# Designing a minibinder for GTP pyrophosphokinase

The binder covers a surface of GTP pyrophosphokinase that runs from the N-terminus across neighbouring helices and loops. Aromatic and aliphatic side chains fill the middle of this patch, with polar and charged groups around the rim.

Target sequence: MMIYTPITKLALNTAYKAHEGQLDRSGLPYIFHPYHVAEQMKDETTCAIALLHDVVEDTDMTLEELEKLFPPAVTEGVRLMTHDNSTDYFDYVRRIKGTVAEPVKRADIAHNSDLSRMDTVTEKDLLRIEKYKKALRILDGEE

Starting binder, 65 residues: MMSEEEKAEVLSILFVAAAEEGKKRGLSEEEVARKIERFMAQEPSVKGGYKPILLNALKSVFRRR

The predicted pose of the binder on its target:
Amino acid sequence: MMIYTPITKLALNTAYKAHEGQLDRSGLPYIFHPYHVAEQMKDETTCAIALLHDVVEDTDMTLEELEKLFPPAVTEGVRLMTHDNSTDYFDYVRRIKGTVAEPVKRADIAHNSDLSRMDTVTEKDLLRIEKYKKALRILDGEE
Amino acid sequence: MMSEEEKAEVLSILFVAAAEEGKKRGLSEEEVARKIERFMAQEPSVKGGYKPILLNALKSVFRRR
């Protein structure tokens, strides 16, 4: 189970509402993905970042709205996790290395790379996994 | 450490969400259960302890009990 505090409870409910109606690739409500990532976290701050990490990227909710609800350490982690499509994906990953968001990104990549979650694996899924392998090498300092 | 009530609150949110979305999309109760069980197999800290909560969520959405 995830670390459960007033802050992480608020994060779970915020992410649940923001992602309502969205599905992950396994056909479960999208909230299942942030929940899984949050379970891997070892402290309150990274747990809250994990729950919220796709809210700004994938919903209408803004970072400014999150800043009204959560401490700066949490919202900075969410900012770091939010990928702007104008930025090269691997440069985005390099900015996360060594930050509060790094453990969240590692668990995020691990969950997205887990083929056992899928009934059918496509060629597109395999290409995405190769991208994620490179991302992990960057986080490991192997380039 | 989470109390049993807190565990039930968190898991109920997830399982009711999955049941409602699955039913809306035409999945059977059994299909939704299978997807949730596959997900929960990756969550070793909650093995087996979640099943009463899952059954209640499925009943509340698929059966007007």
């Amino acid at each position: 189970m995830m670390i459960y505090t007033p802050i992480t409870k608020l994060a779970l409910n915020t992410a649940y509402k923001a992602h309502e109606g969205q599905l992950d690739r396994s056909g479960l409500p999208y909230i299942f993905h942030p929940y899984h990532v949050a379970e891997q976290m070892k402290d309150e701050t990274t747990c809250a970042i994990a729950l919220l990490h796709d809210v700004v990227e994938d919903t209408d909710m803004t970072l400014e709205e999150l800043e009204k609800l959560f401490p700066p350490a949490v919202t900075e982690g969410v900012r770091l996790m939010t990928h702007d499509n104008s930025t090269d994906y691997f440069d985005y990953v390099r900015r996360i290395k060594g930050t509060v968001a790094e453990p969240v990104k590692r668990a995020d990549i691990a969950h997205n790379s887990d083929l056992s979650r899928m009934d059918t694996v496509t060629e597109k899924d395999l290409l995405r996994i190769e991208k994620y392998k490179k991302a992990l090498r960057i986080l490991d300092g192997e380039e | 450490m989470m109390s049993e009530e807190e565990k039930a609150e968190v898991l109920s949110i997830l399982f009711v969400a999955a049941a409602e979305e699955g039913k809306k999309r035409g999945l059977s109760e059994e299909e939704v259960a299978r997807k949730i069980e596959r997900f929960m197999a990756q969550e070793p800290s909650v093995k087996g302890g979640y099943k009463p909560i899952l059954l209640n969520a499925l009943k509340s959405v698929f059966r007007r009990r």

Every structure and binding outcome here comes from computation rather than measurement. Each trial makes one change to the running best, initially the starting binder, and is judged against it.

## Trial 1: E21F

Problem: Binder E21, in helix 1, rests against target L23. Does E21F improve predicted binding?

Solution: No, it makes predicted binding far worse, and E21 stays. The variant cannot be placed reliably on the target. A hydrophobic ring may be a poor substitute for a flexible, charged side chain here.

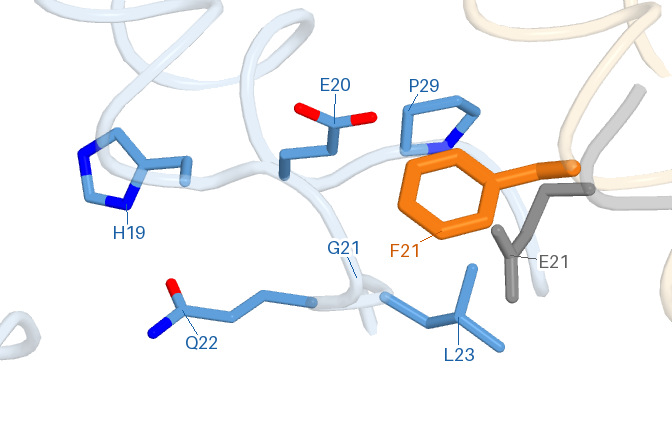
E21F near target G21, L23 and P29, with the old side chain gray, the new one orange and target residues blue. Throughout, dashed lines are the polar contacts of just the one model drawn; some don't hold up in repeat predictions, and the text doesn't count them.

## Trial 2: E43T

Problem: Binder loop residue E43 hydrogen-bonds to target H36 and lies near the like charge of target E39. Is predicted binding better after E43T, or not?

Solution: Not better; it is about the same, so E43 stays. Threonine touches target E39 but loses the hydrogen bond. Relief from repulsion may offset that loss.

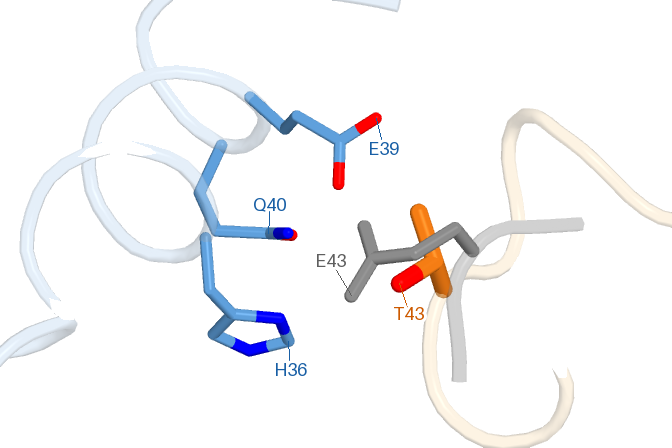
E43T with target H36, E39 and Q40.

## Trial 3: E9A

Problem: Binder E9, in helix 1, hydrogen-bonds to target Y4 and forms a salt bridge with target K9. Is the E9A variant predicted to bind more strongly?

Solution: No, it is predicted to bind more weakly and is set aside. No dependable bound arrangement emerges, perhaps because alanine can supply neither polar interaction.

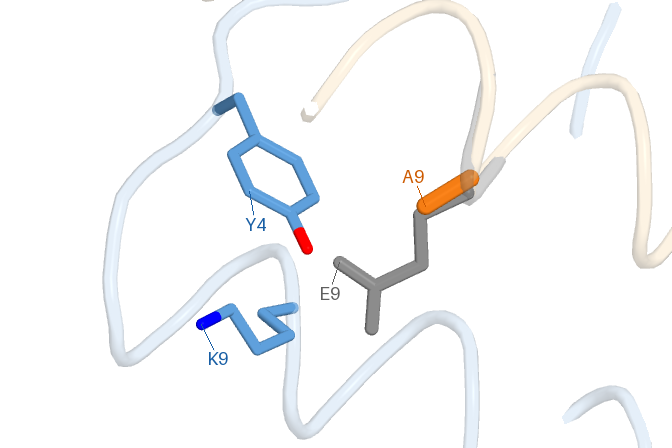
E9A with target Y4 and K9.

## Trial 4: F39W

Problem: Binder F39, in helix 2, lies against target L28, F32, Y35 and H36. Does F39W improve predicted binding?

Solution: Yes, and it joins the running best. Tryptophan contacts target L28, F32 and Y35. Elsewhere, binder S45 gains a hydrogen bond to target E39 and packing against target M1. Binder V10 and V46 leave that methionine, and binder K35 loses its hydrogen bond to the target S26 backbone. The larger ring may cover the hydrophobic patch better while reseating the nearby loop.

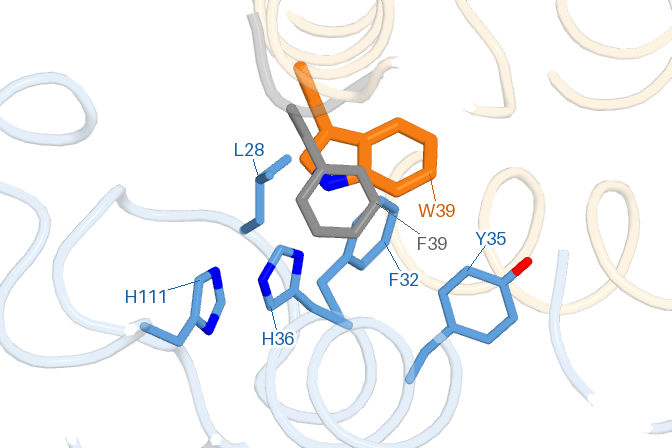
F39W with target L28, F32, Y35, H36 and H111.

## Trial 5: S45V

Problem: Binder loop residue S45 touches target M1 and hydrogen-bonds to target E39. Is predicted binding better after S45V, or not?

Solution: It is worse, so S45 stays. Valine still touches target M1, and binder V10 regains contact there. The likely cost is the hydroxyl, without which the side chain cannot hydrogen-bond to target E39.

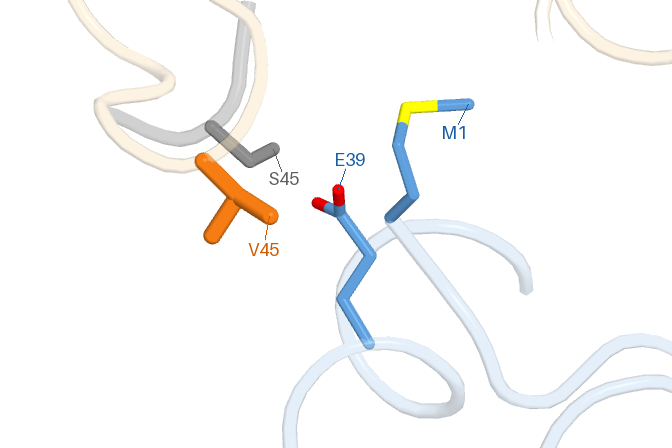
S45V with target M1 and E39.

## Trial 6: R25W

Problem: Binder R25, in helix 1, lies against target L23 and hydrogen-bonds to the target G21 backbone. Is the R25W variant predicted to bind more strongly?

Solution: No, its predicted binding is far weaker, and R25 stays. Tryptophan keeps the L23 contact but loses the hydrogen bond. Binder V10 regains target M1, and binder K35 its bond to the target S26 backbone, without rescuing the design. Arginine's long, flexible donor probably suits this target loop better.

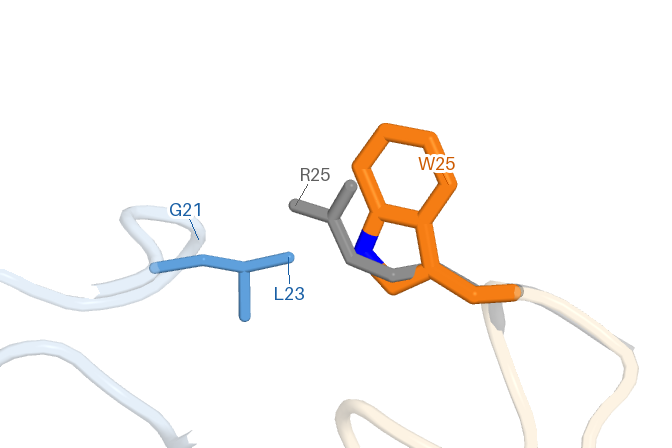
R25W with target G21 and L23.

## Trial 7: A18E

Problem: Binder A18, in helix 1, sits against target P29 and F32. Does A18E improve predicted binding?

Solution: No, it makes predicted binding far worse, and A18 stays. The variant's position on the target is uncertain. Glutamate probably forces both bulk and charge into a close, nonpolar fit.

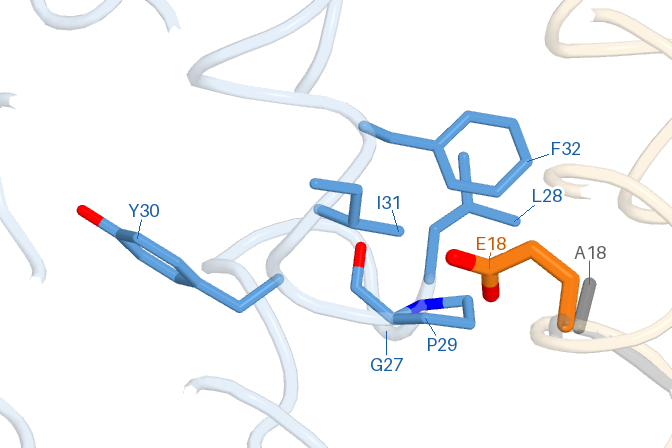
A18E laid onto the earlier design's pose, with target L28, P29, I31 and F32.

## Trial 8: F15L

Problem: Binder F15, in helix 1, only grazes target F32. Is predicted binding better after F15L, or not?

Solution: It is far worse, so F15 stays. Leucine also grazes F32. Binder V10 gains contact with target M1 while binder L11 loses it, and binder A17 leaves target P29. These shifts hardly explain so large a drop; the ring may help support the binder's own fold.

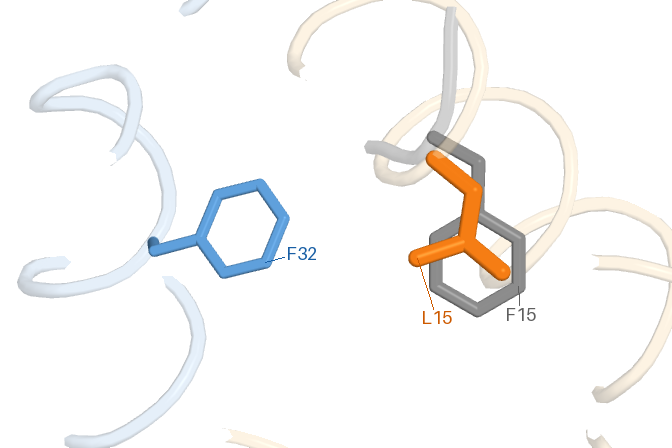
F15L with target F32.

## Trial 9: K35I

Problem: Binder K35, in helix 2, lightly brushes target S26, G27 and L28. Is the K35I variant predicted to bind more strongly?

Solution: No, it is predicted to bind more weakly, and K35 stays. Isoleucine brushes only L28. Hydrogen bonds disappear between binder R25 and the target G21 backbone, and between binder E43 and target H36. Branching close to the backbone may unsettle the helix and shift the interface.

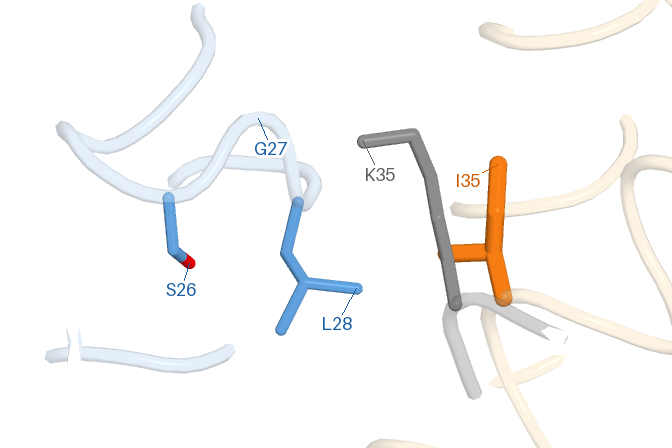
K35I with target S26, G27 and L28.

## Trial 10: L54M

Problem: Binder L54, in helix 3, makes no consistent contact with the target. Does L54M improve predicted binding?

Solution: Yes, and it joins F39W in the running best. Methionine makes no lasting target contact either, so the interface does not explain the gain. Better packing within the binder is one possibility.

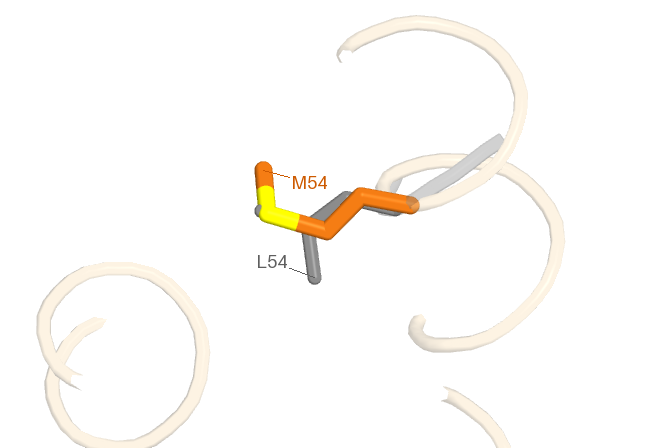
L54M, with no target residue close enough to draw.

## Trial 11: L14F

Problem: Binder L14, in helix 1, nestles against target I31, F32 and Y35. Is predicted binding better after L14F, or not?

Solution: Better, yes, and the running best takes up L14F. Phenylalanine keeps those partners and reaches target L12 and Y16, suggesting that it fills the hydrophobic centre more completely. Binder F15 settles against target F32. Binder M1 touches target M2, whose backbone now hydrogen-bonds to that of binder M2. The gain comes despite binder E9 losing its bond to target Y4, and binder V10 leaving target Y4 and Y35.

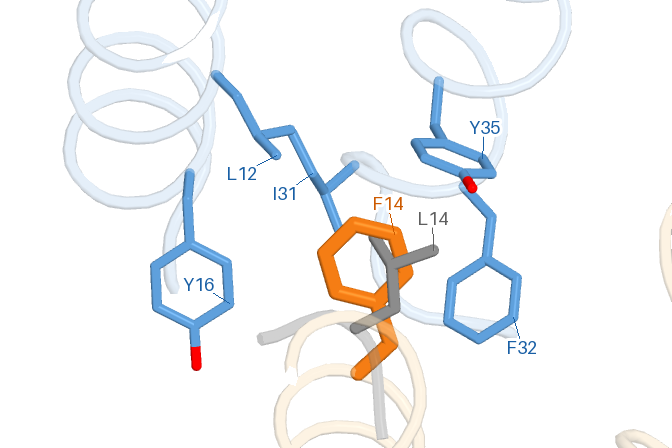
L14F with target L12, Y16, I31, F32 and Y35.

## Trial 12: Q42E

Problem: Binder Q42, in helix 2, hydrogen-bonds to the target S116 backbone. Is the Q42E variant predicted to bind more strongly?

Solution: No, its predicted binding is far weaker, so Q42 stays. Glutamate merely skims target S116 and R117, and binder M1 loses contact with target M2 and I3. Glutamine can donate a hydrogen bond to a backbone carbonyl, whereas charged glutamate cannot, which may explain the drop.

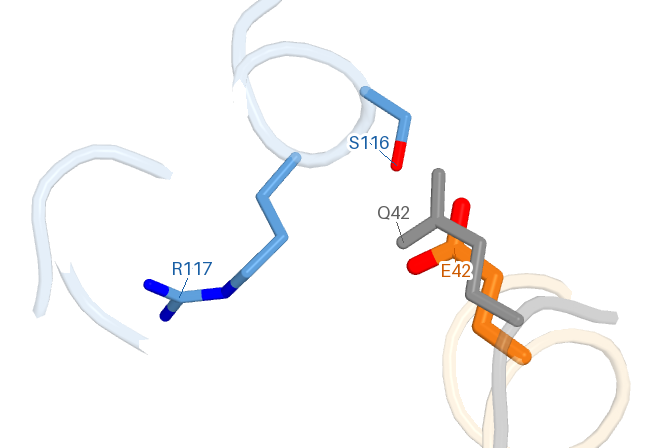
Q42E with target S116 and R117.

## Trial 13: W39K

Problem: Binder W39, in helix 2, now rests on target L28 and F32. Does W39K improve predicted binding?

Solution: No, it makes predicted binding far worse, and W39 stays. The variant yields no trustworthy model of the complex. Lysine probably removes an aromatic anchor while bringing charge to a nonpolar surface.

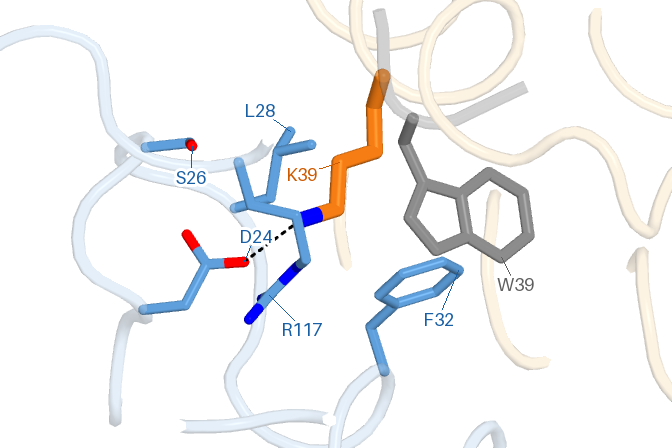
W39K with target D24, S26, L28, F32 and R117.

## Trial 14: K35L

Problem: Binder K35, in helix 2, now leans on target L28. Is predicted binding better after K35L, or not?

Solution: Not better; it is essentially unchanged, and K35 stays. Leucine keeps the L28 contact, though binder A17 leaves target P29. The charge seems dispensable. Leucine may suit the helix better than isoleucine, but the running best differs between those trials.

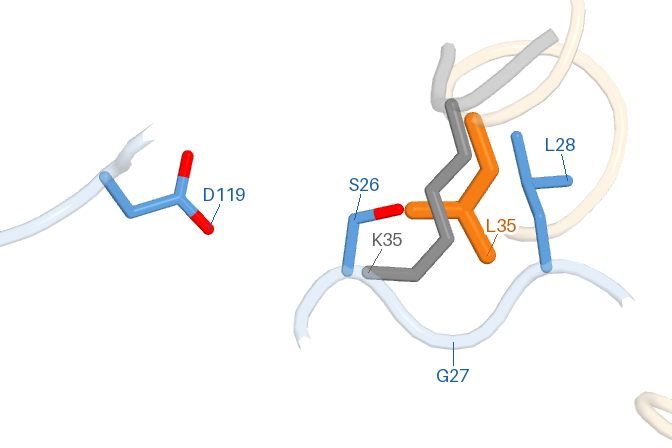
K35L with target S26, G27, L28 and D119.

## Trial 15: E6K

Problem: Binder E6, in helix 1, lies against target Y4. Is the E6K variant predicted to bind more strongly?

Solution: No, it appears comparable, so E6 stays. Lysine keeps the Y4 contact, while binder F14 leaves target L12 and binder A17 leaves target Y16 and P29. Packing against the tyrosine probably relies on the hydrocarbon stem that both side chains offer.

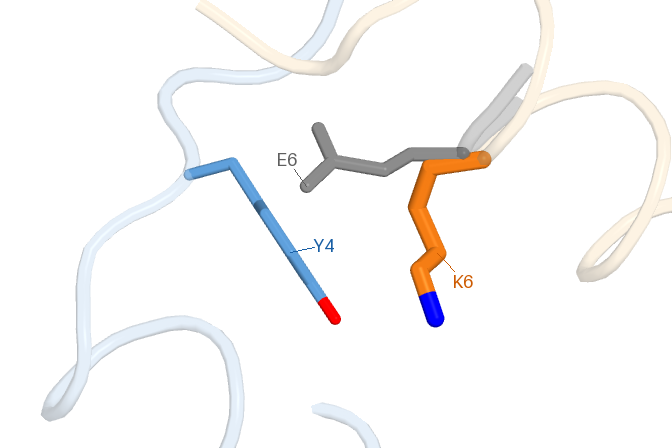
E6K with target Y4.

## Trial 16: E21H

Problem: Binder E21, in helix 1, now touches target G21 and L23. Does E21H improve predicted binding?

Solution: No, it makes predicted binding worse, and E21 stays. Histidine keeps both partners and adds target P29. Binder A18 gains contact with target F32, binder R25 a hydrogen bond to the target G27 backbone, and binder R34 a salt bridge with target D119. Meanwhile, binder F14, A17 and Q42 lose their links to target L12, Y16 and S116, respectively. This mixed picture gives no clear cause, though E21F also suggests that a ring suits the position less well than glutamate.

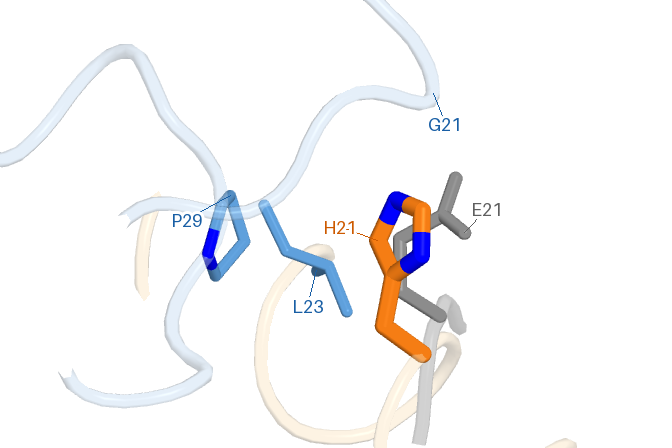
E21H with target G21, L23 and P29.

## What this target wants from a binder

The overall best combines L14F, F39W and L54M. Its interface is modelled with confidence, and its predicted binding is far better than the starting binder's.

Final sequence: MMSEEEKAEVLSIFFVAAAEEGKKRGLSEEEVARKIERWMAQEPSVKGGYKPIMLNALKSVFRRR

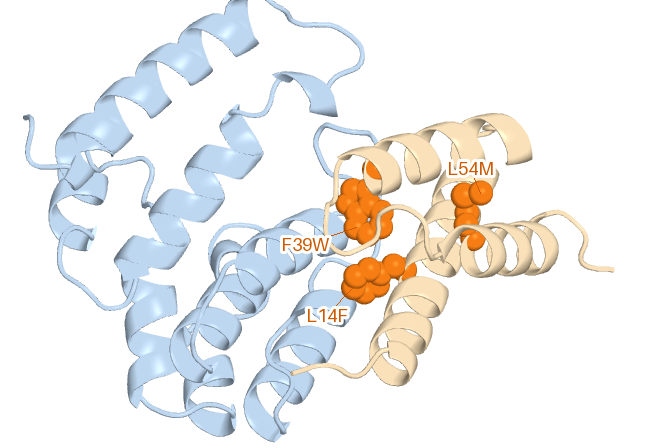
The final complex, with the target pale blue, the binder pale orange and side chains that differ from the start as orange spheres.

The predictions favor aromatic side chains over the hydrophobic centre: binder F14 against target L12, Y16, I31, F32 and Y35, and binder W39 against target L28 and F32. Nearby in the binder, they prefer phenylalanine to leucine at position 15 and small alanine to glutamate at 18. Away from the interface, they prefer methionine to leucine at 54.

Around the rim, they favor hydrogen-bond donors: binder R25 and Q42 for the target backbone at G21 and S116, and binder S45 for target E39. Glutamate is preferred at binder position 21, and also at 9 in the starting design, although E9's contacts are absent from the final interface. Binder positions 6 and 43 tolerate the changes tried, and 35 tolerates leucine.

The predictions disfavor charge against the hydrophobic centre, rings at binder positions 21 and 25, isoleucine at 35, and loss of the hydrogen bonds made by binder R25, Q42 and S45.